Fitting a minibinder to a helix-turn-helix domain

A surface that mixes aromatic and aliphatic side chains with charges of both signs poses a chemical problem: a binder has to cover the oily parts without stranding the charged ones away from water or a partner. Here that surface belongs to a Cro/C1-type HTH DNA-binding domain protein, and the binder is a two-helix minibinder of 90 residues. All structures and binding effects below are inferred by computation, not observed in experiments.

Target sequence: MAKKELITGNDLSLMMERLGIGINGLAWYWGIDRNTIGNYKRLGKKPLPKQKQFKILIRDLESNVEQVKAEFEETKQQ

Starting binder: SRRERELLREFLDIADFLKRRMRRMIRRVRRRYPDPESPATRARIISRIYARFEANLPFAPELIREDLEEDEEEEEEEEEEEEEKKKKKK

In silico complex, binder last:
């Protein structure tokens, strides 16, 4: 298992597709502007800034994807 | 020590990042659910945001410790490589 791999813009895009979460839902869950998420995706092969911070956020997201989607839908209804 | 201050600074940077995200989420909820319309819903969602922050914060020292172990291994490798390379400033 590669423990030293950096998270890239492409990794972010693939995670979003795998989990079925869009840019608006991710922006809501992470408290990050959607434009910032777009810029991160455009990094492509380049690593994201703040690697430890995003390792934490991604771990949390992958562990709670269904709750995340439900929370986002909840904010839309009210 | 300098090393201890650097470790604390790194931890505080991660904690501040998470705190800023939490504050932004709370501001978004307050705008979406103004107080007189949905006070119970607003409080419930904000409580969930606090709970997520508390759940995520313990991972910061774990990641810092892992990096320190990797850095110590890399420093040993770099010291061996530097002894072989010779500085170009000569």
């Amino acid at each position: 298992m590669a423990k030293k791999e950096l998270i890239t813009g492409n990794d972010l895009s693939l995670m979003m597709e795998r989990l079925g979460i869009g840019i608006n839902g991710l922006a809501w869950y992470w408290g990050i502007d959607r434009n910032t998420i777009g810029n991160y995706k455009r990094l492509g092969k380049k690593p994201l800034p703040k690697q430890k911070q995003f390792k934490i956020l991604i771990r949390d997201l992958e562990s709670n994807v269904e709750q995340v989607k439900a929370e986002f839908e909840e904010t839309k209804q009210q | 020590s300098r090393r201890e201050r650097e470790l604390l600074r790194e931890f505080l940077d991660i904690a501040d990042f998470l705190k800023r995200r939490m504050r932004r989420m709370i501001r978004r909820v307050r705008r979406r659910y103004p107080d007189p319309e949905s006070p119970a819903t607003r409080a419930r969602i904000i409580s969930r945001i606090y709970a997520r922050f508390e759940a995520n914060l313990p991972f910061a020292p774990e990641l810092i410790r892992e990096d320190l172990e990797e850095d110590e291994e890399e420093e040993e490798e770099e010291e061996e490589e530097e002894e072989e390379k010779k500085k170009k400033k000569k």

Every substitution is in the binder. Each mutant is made from and compared with the baseline, the best design so far, and its substitutions carry forward only if it becomes the new baseline.

Problem: I14 in helix 1 rests against target K52 and Q53, while R48 in helix 2 grazes target E71 and E74. What do I14H and R48Y do together?

Solution: They are predicted to be strongly deleterious. No reliable binding mode emerges. Histidine may be too polar to replace isoleucine here, but either substitution could be responsible.

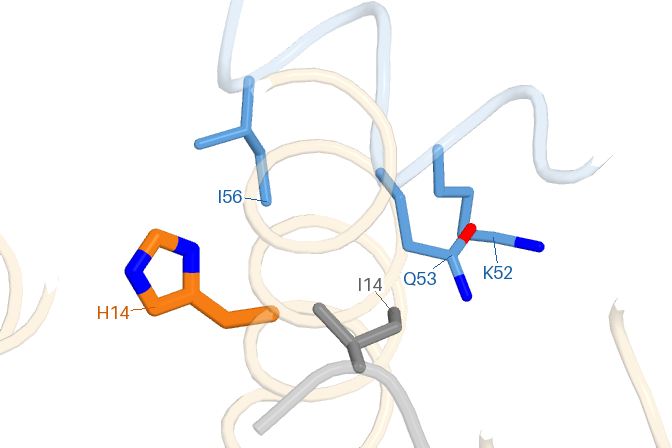
I14H overlaid on the baseline pose, with the old side chain gray, the new one orange, and target K52, Q53 and I56 blue. Throughout, dashed lines are the polar contacts of just the one model drawn; the discussion ignores those that don't recur across predictions.

Problem: R44 in helix 2 forms a salt bridge with target E74. What follows from R44A?

Solution: The mutant underperforms badly in silico and cannot be placed with confidence. Alanine has neither reach nor charge, so this acidic part of the target probably favors a long, positive partner.

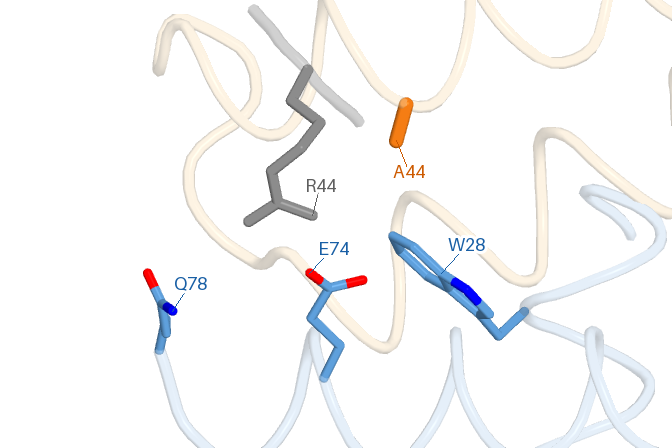
R44A overlaid on the baseline pose, with target W28, E74 and Q78.

Problem: R21 in helix 1 hydrogen-bonds to the backbone of target G31 and touches target I32. T41 in helix 2 just reaches target Q78. How do R21W and T41R fare?

Solution: The pair is predicted to be beneficial and becomes the baseline. W21 lies against target Y29, W30, L57 and D60 and hydrogen-bonds to the Y29 backbone, while R41 forms a salt bridge with target E74. Binder R24 also gains bonds to the backbone of target W30 and G31. Both the buried indole and the new charge pair plausibly help, though their shares are unknown.

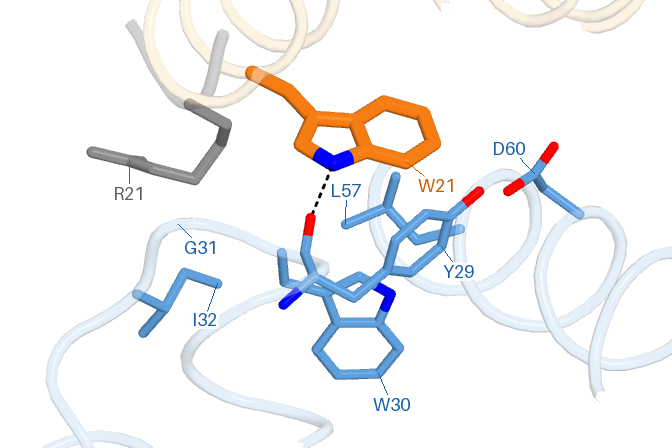
R21W among target Y29, W30, G31, I32, L57 and D60.

Problem: D13 in helix 1 brushes target Q53, and E70 in helix 2 makes a salt bridge with target K4. What about D13H with E70S?

Solution: In silico, this mutant falls far below the baseline. Its position on the target is uncertain. Losing the charge opposite target K4 is one possible cause, but the histidine may contribute.

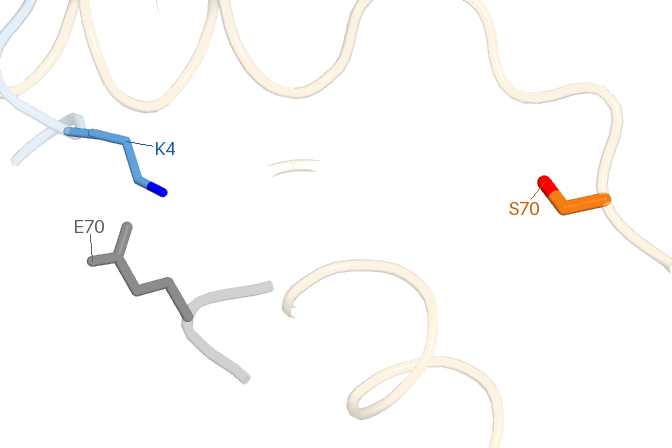
E70S overlaid on the baseline pose, beside target K4.

Problem: I14 touches target K52 and Q53, whereas Y50 in helix 2 has no lasting target contact. What happens with I14Q and Y50K?

Solution: The predicted effect is strongly deleterious, with no dependable pose. Both polar replacements of I14 occur in poor mutants, suggesting a hydrophobic preference, although neither is tested alone.

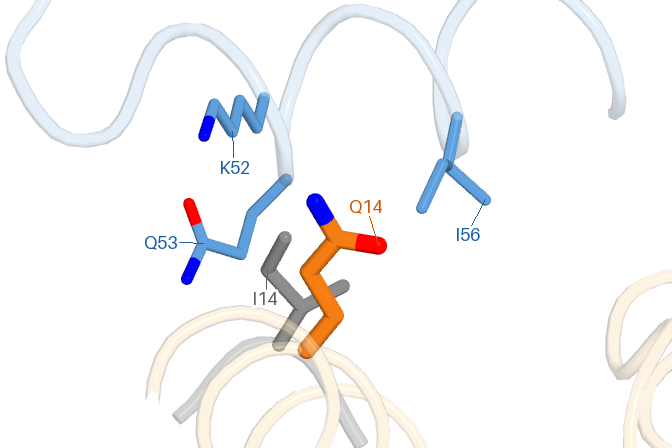
I14Q with target K52, Q53 and I56.

Problem: In helix 1, M25 skims target Y29 and R32 hydrogen-bonds to the backbone of target E74. How do M25Q and R32F compare?

Solution: This mutant outperforms in silico, and both substitutions are kept. Q25 still only skims Y29, while F32 settles against target T75. That packing may help, but the contacts do not clearly explain the gain.

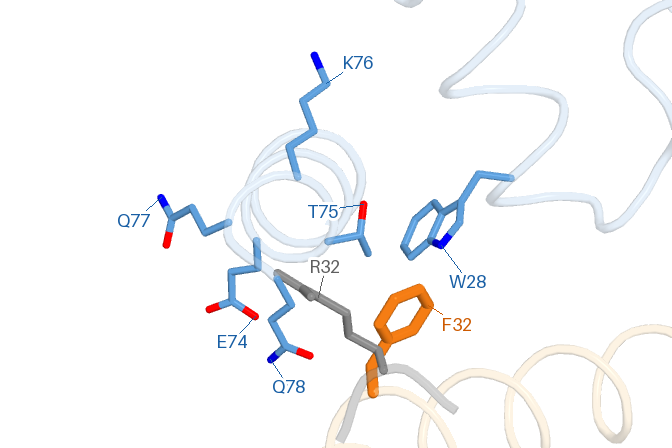
R32F with target W28 and E74 through Q78.

Problem: R48 now touches target Q67 and forms a salt bridge with target E71, and E70 lies against target K4. What do R48T and E70S bring?

Solution: They underperform by a wide margin in silico, leaving no trustworthy pose. Short, neutral side chains probably cannot stand in for these longer, charged ones. E70S appears in an earlier poor mutant too, so R48T cannot be singled out.

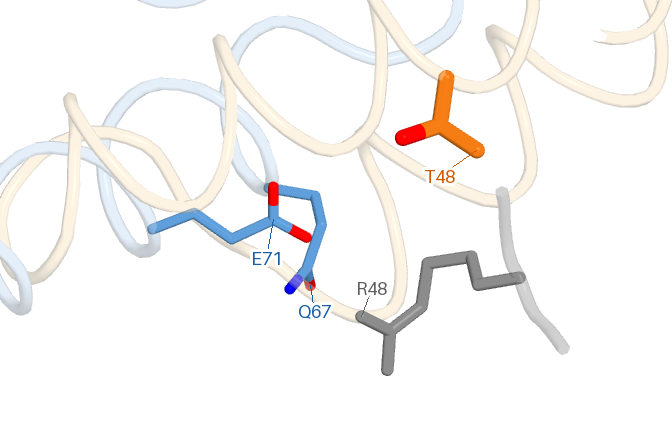
R48T overlaid on the baseline pose, with target Q67 and E71.

Problem: In helix 2, A60 makes glancing contact with target I56, and E73 has no consistent partner. What is the effect of A60L and E73D?

Solution: The combination is predicted to be highly deleterious. No clear binding mode survives. Leucine might crowd the interface, or aspartate might weaken the helix.

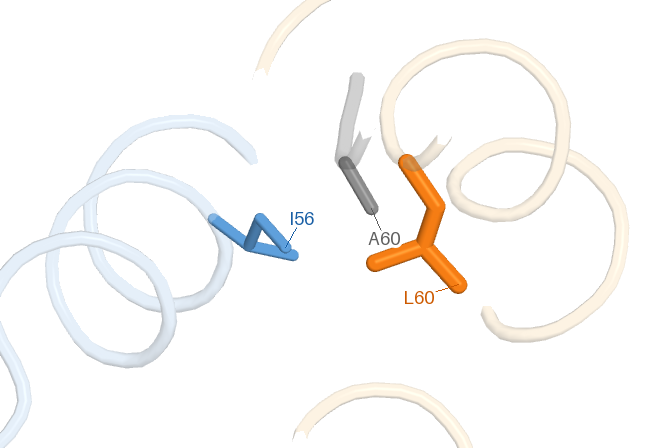
A60L beside target I56.

Problem: F32 leans on target T75, and Y33 in the binder's loop hydrogen-bonds to target E74. Where do F32E and Y33N lead?

Solution: The mutant greatly underperforms in silico. E32 hydrogen-bonds to target W28, but N33 holds no steady contact, and binder W21 loses its bond to the target Y29 backbone. Removing neighboring aromatic rings may unsettle this end of the interface, though this mutant cannot tell their effects apart.

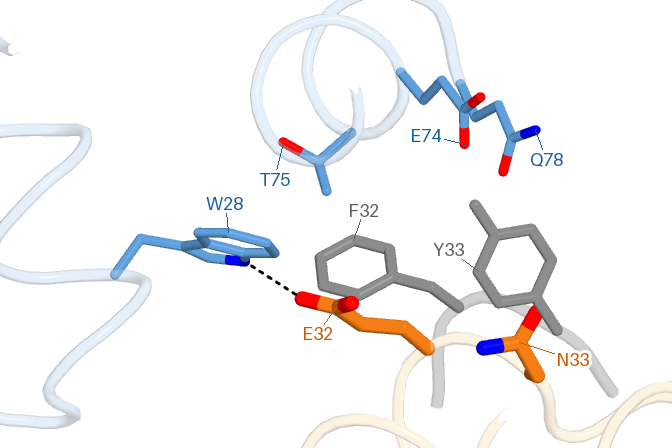
F32E and Y33N with target W28, E74, T75 and Q78.

Problem: R48 meets target Q67 and E71, while F59 in helix 2 covers target I56 and R59. How does the design respond to R48E and F59I?

Solution: A strongly deleterious effect is predicted. E48 loses steady contact, I59 keeps only target R59, and binder W21 loses its contacts with target Y29 and W30. Repulsion from target E71 and poorer coverage of target I56 are both plausible causes.

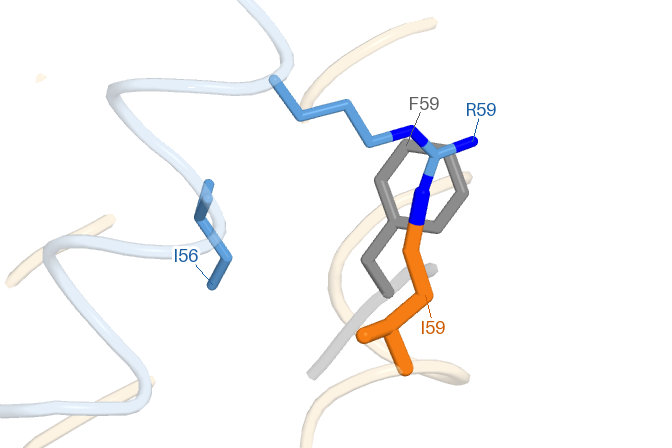
F59I with target I56 and R59.

Problem: F32 still rests on target T75. What does F32E do by itself?

Solution: It is predicted to be beneficial and joins the baseline. E32 hydrogen-bonds to target W28, whose indole NH likely suits a carboxylate. This points to Y33N as the damaging part of the earlier pair, at least alongside E32.

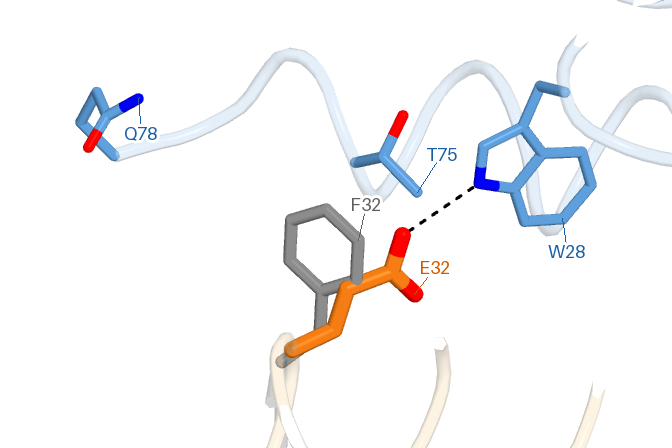
F32E with target W28, T75 and Q78.

Problem: W21 contacts target Y29, W30, L57 and D60, and R28 in helix 1 lies on target W28 and bonds to its backbone. What comes of W21F and R28Q?

Solution: Together they underperform severely in silico. Q28 preserves the W28 contacts, but F21 loses target D60 and the bond to the Y29 backbone. Phenylalanine's smaller ring lacks an NH donor, a likely explanation, though the lost arginine charge may also matter.

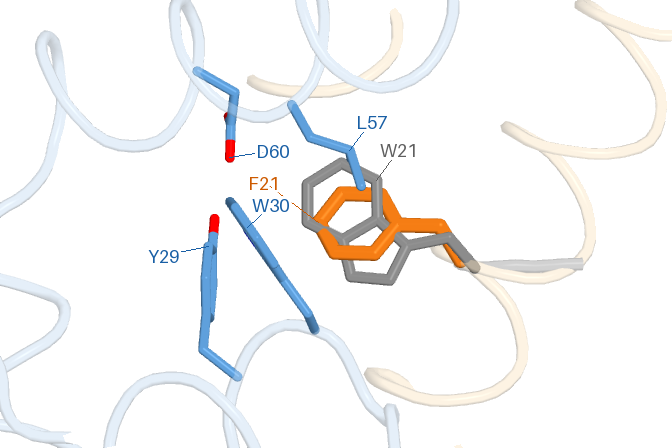
W21F with target Y29, W30, L57 and D60.

Problem: W21 occupies the patch around target Y29 and W30, Y33 bonds to target E74, and the binder's own E74 in helix 2 pairs with target K3. What about W21R, Y33I and E74Y?

Solution: This mutant is predicted to be deleterious. R21 contacts target W30, I32 and the G31 backbone, I33 touches target T75, and Y74 finds no stable partner. Binder R24 and R28 lose their bonds to the target backbone. Arginine probably fills the patch less well than tryptophan, but the other substitutions also give up polar contacts.

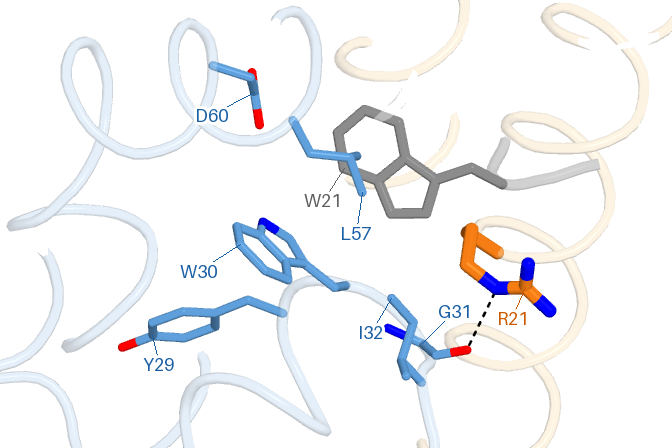
W21R among target Y29, W30, G31, I32, L57 and D60.

Problem: E10 in helix 1 forms a salt bridge with target K52, and R52 in helix 2 touches and hydrogen-bonds to target Y29. How do E10R and R52Q perform?

Solution: They fall far short of the baseline in silico, and no pose is convincing. Arginine at position 10 could repel target K52, while the shorter glutamine may cover target Y29 poorly.

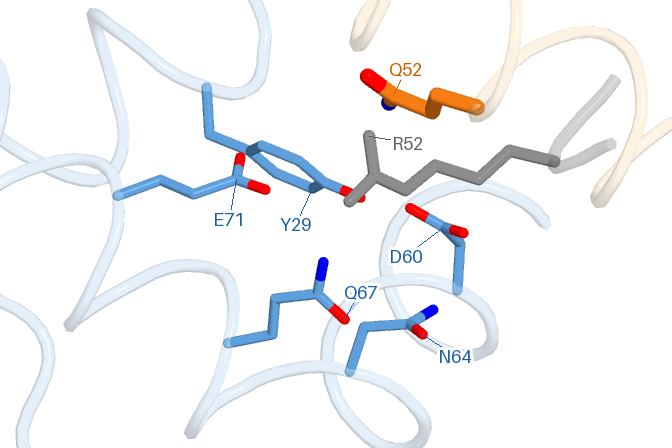
R52Q with target Y29, D60, N64, Q67 and E71.

Problem: K19 in helix 1 and I45 in helix 2 lack regular target contacts, while D67 in helix 2 forms salt bridges with target K4 and K52. What results from K19Y, I45L and D67E?

Solution: The mutant outperforms in silico and becomes the baseline. Y19 stays clear of the target, L45 meets target E71, and E67 pairs with K52 alone. Binder Y33, R41 and R48 gain packing against target Q78, E74 and Q67, respectively. A closer fit along helix 2 may explain the gain, but no single substitution can take credit.

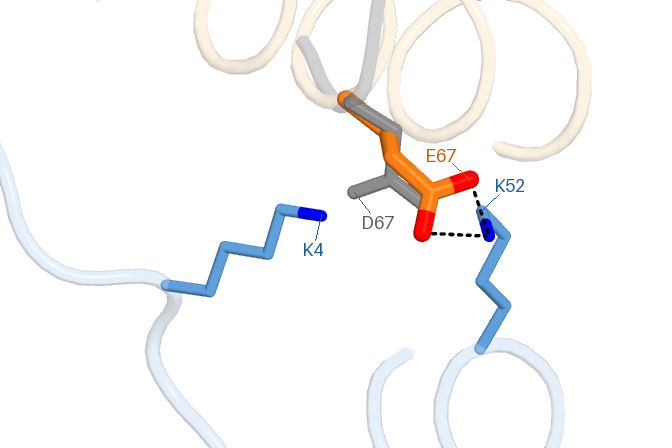
D67E with target K4 and K52.

Problem: F17 in helix 1 sits against target K50, Q53 and L57. N56 in helix 2 touches target I56 and hydrogen-bonds to target D60. What do F17Y and N56K do?

Solution: The prediction is strongly deleterious, with no reliable placement. Although lysine could in principle pair with target D60, its length or tyrosine's added hydroxyl may be hard to accommodate.

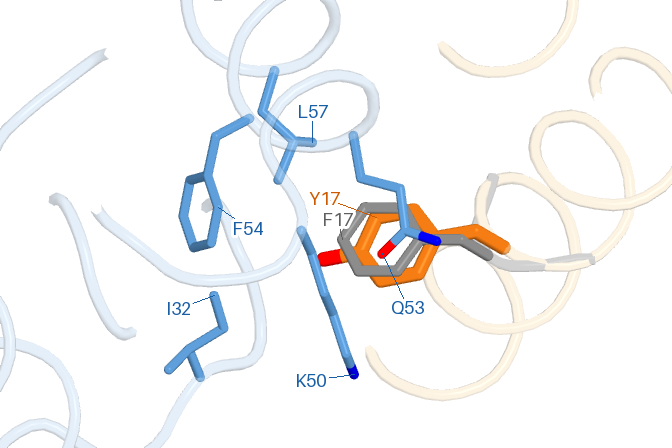
F17Y with target I32, K50, Q53, F54 and L57.

Problem: K88, near the end of helix 2, makes no persistent target contact. What is the effect of K88A?

Solution: It is predicted to be neutral, so the baseline stands. A88 has no steady contact either, which probably explains the indifference.

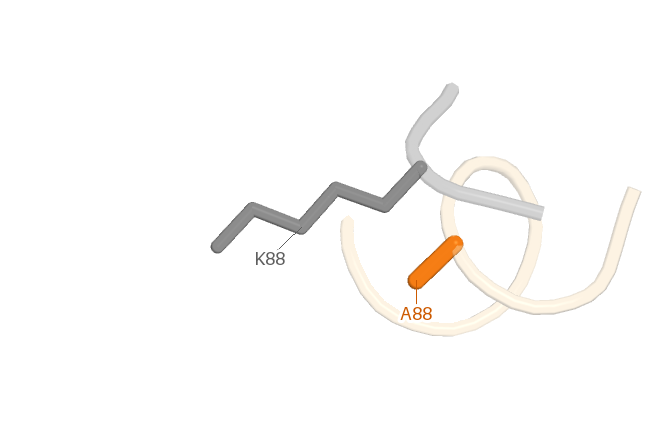
K88A, with no target residue close enough to draw.

The best design carries K19Y, R21W, M25Q, R32E, T41R, I45L and D67E. It far outperforms the start in silico, and its interface is predicted with confidence.

Final binder: SRRERELLREFLDIADFLYRWMRRQIRRVRREYPDPESPARRARLISRIYARFEANLPFAPELIREELEEDEEEEEEEEEEEEEKKKKKK

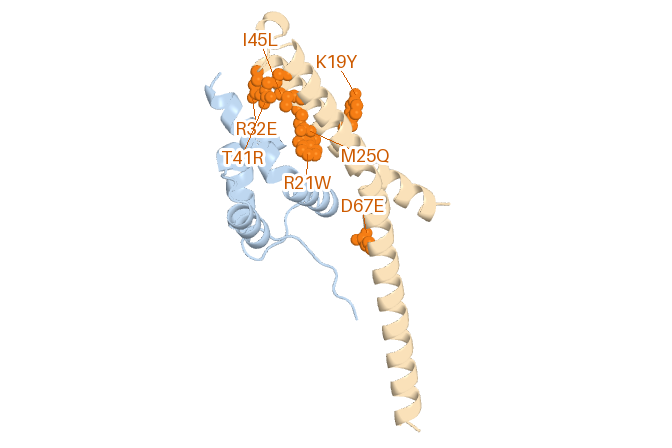
The final complex, with the target pale blue, the binder pale orange and side chains that differ from the start as orange spheres.

The predictions favor tryptophan at binder position 21, where one side chain covers target Y29, W30 and L57 and donates a hydrogen bond to the backbone. Binder I14, F17, F59 and L63 extend the nonpolar packing along target K50 to R59. Binder R24 and R28 bond to the target backbone, R52 to target Y29, and N56 to target D60. At position 32, glutamate facing target W28 is preferred over phenylalanine, with tyrosine kept at 33.

Around this center, the predictions favor complementary charges: binder E10 and E67 opposite target K52, acidic residues near target K4, and arginines at 41, 48 and 52 opposite target E74 and E71. R44 also seems worth keeping, given its importance in the starting design. The changes to avoid, inferred mostly from combined substitutions, are removing or reversing these charges, making position 14 polar, replacing W21 or Y33, and adding bulk at 17, 56 or 60.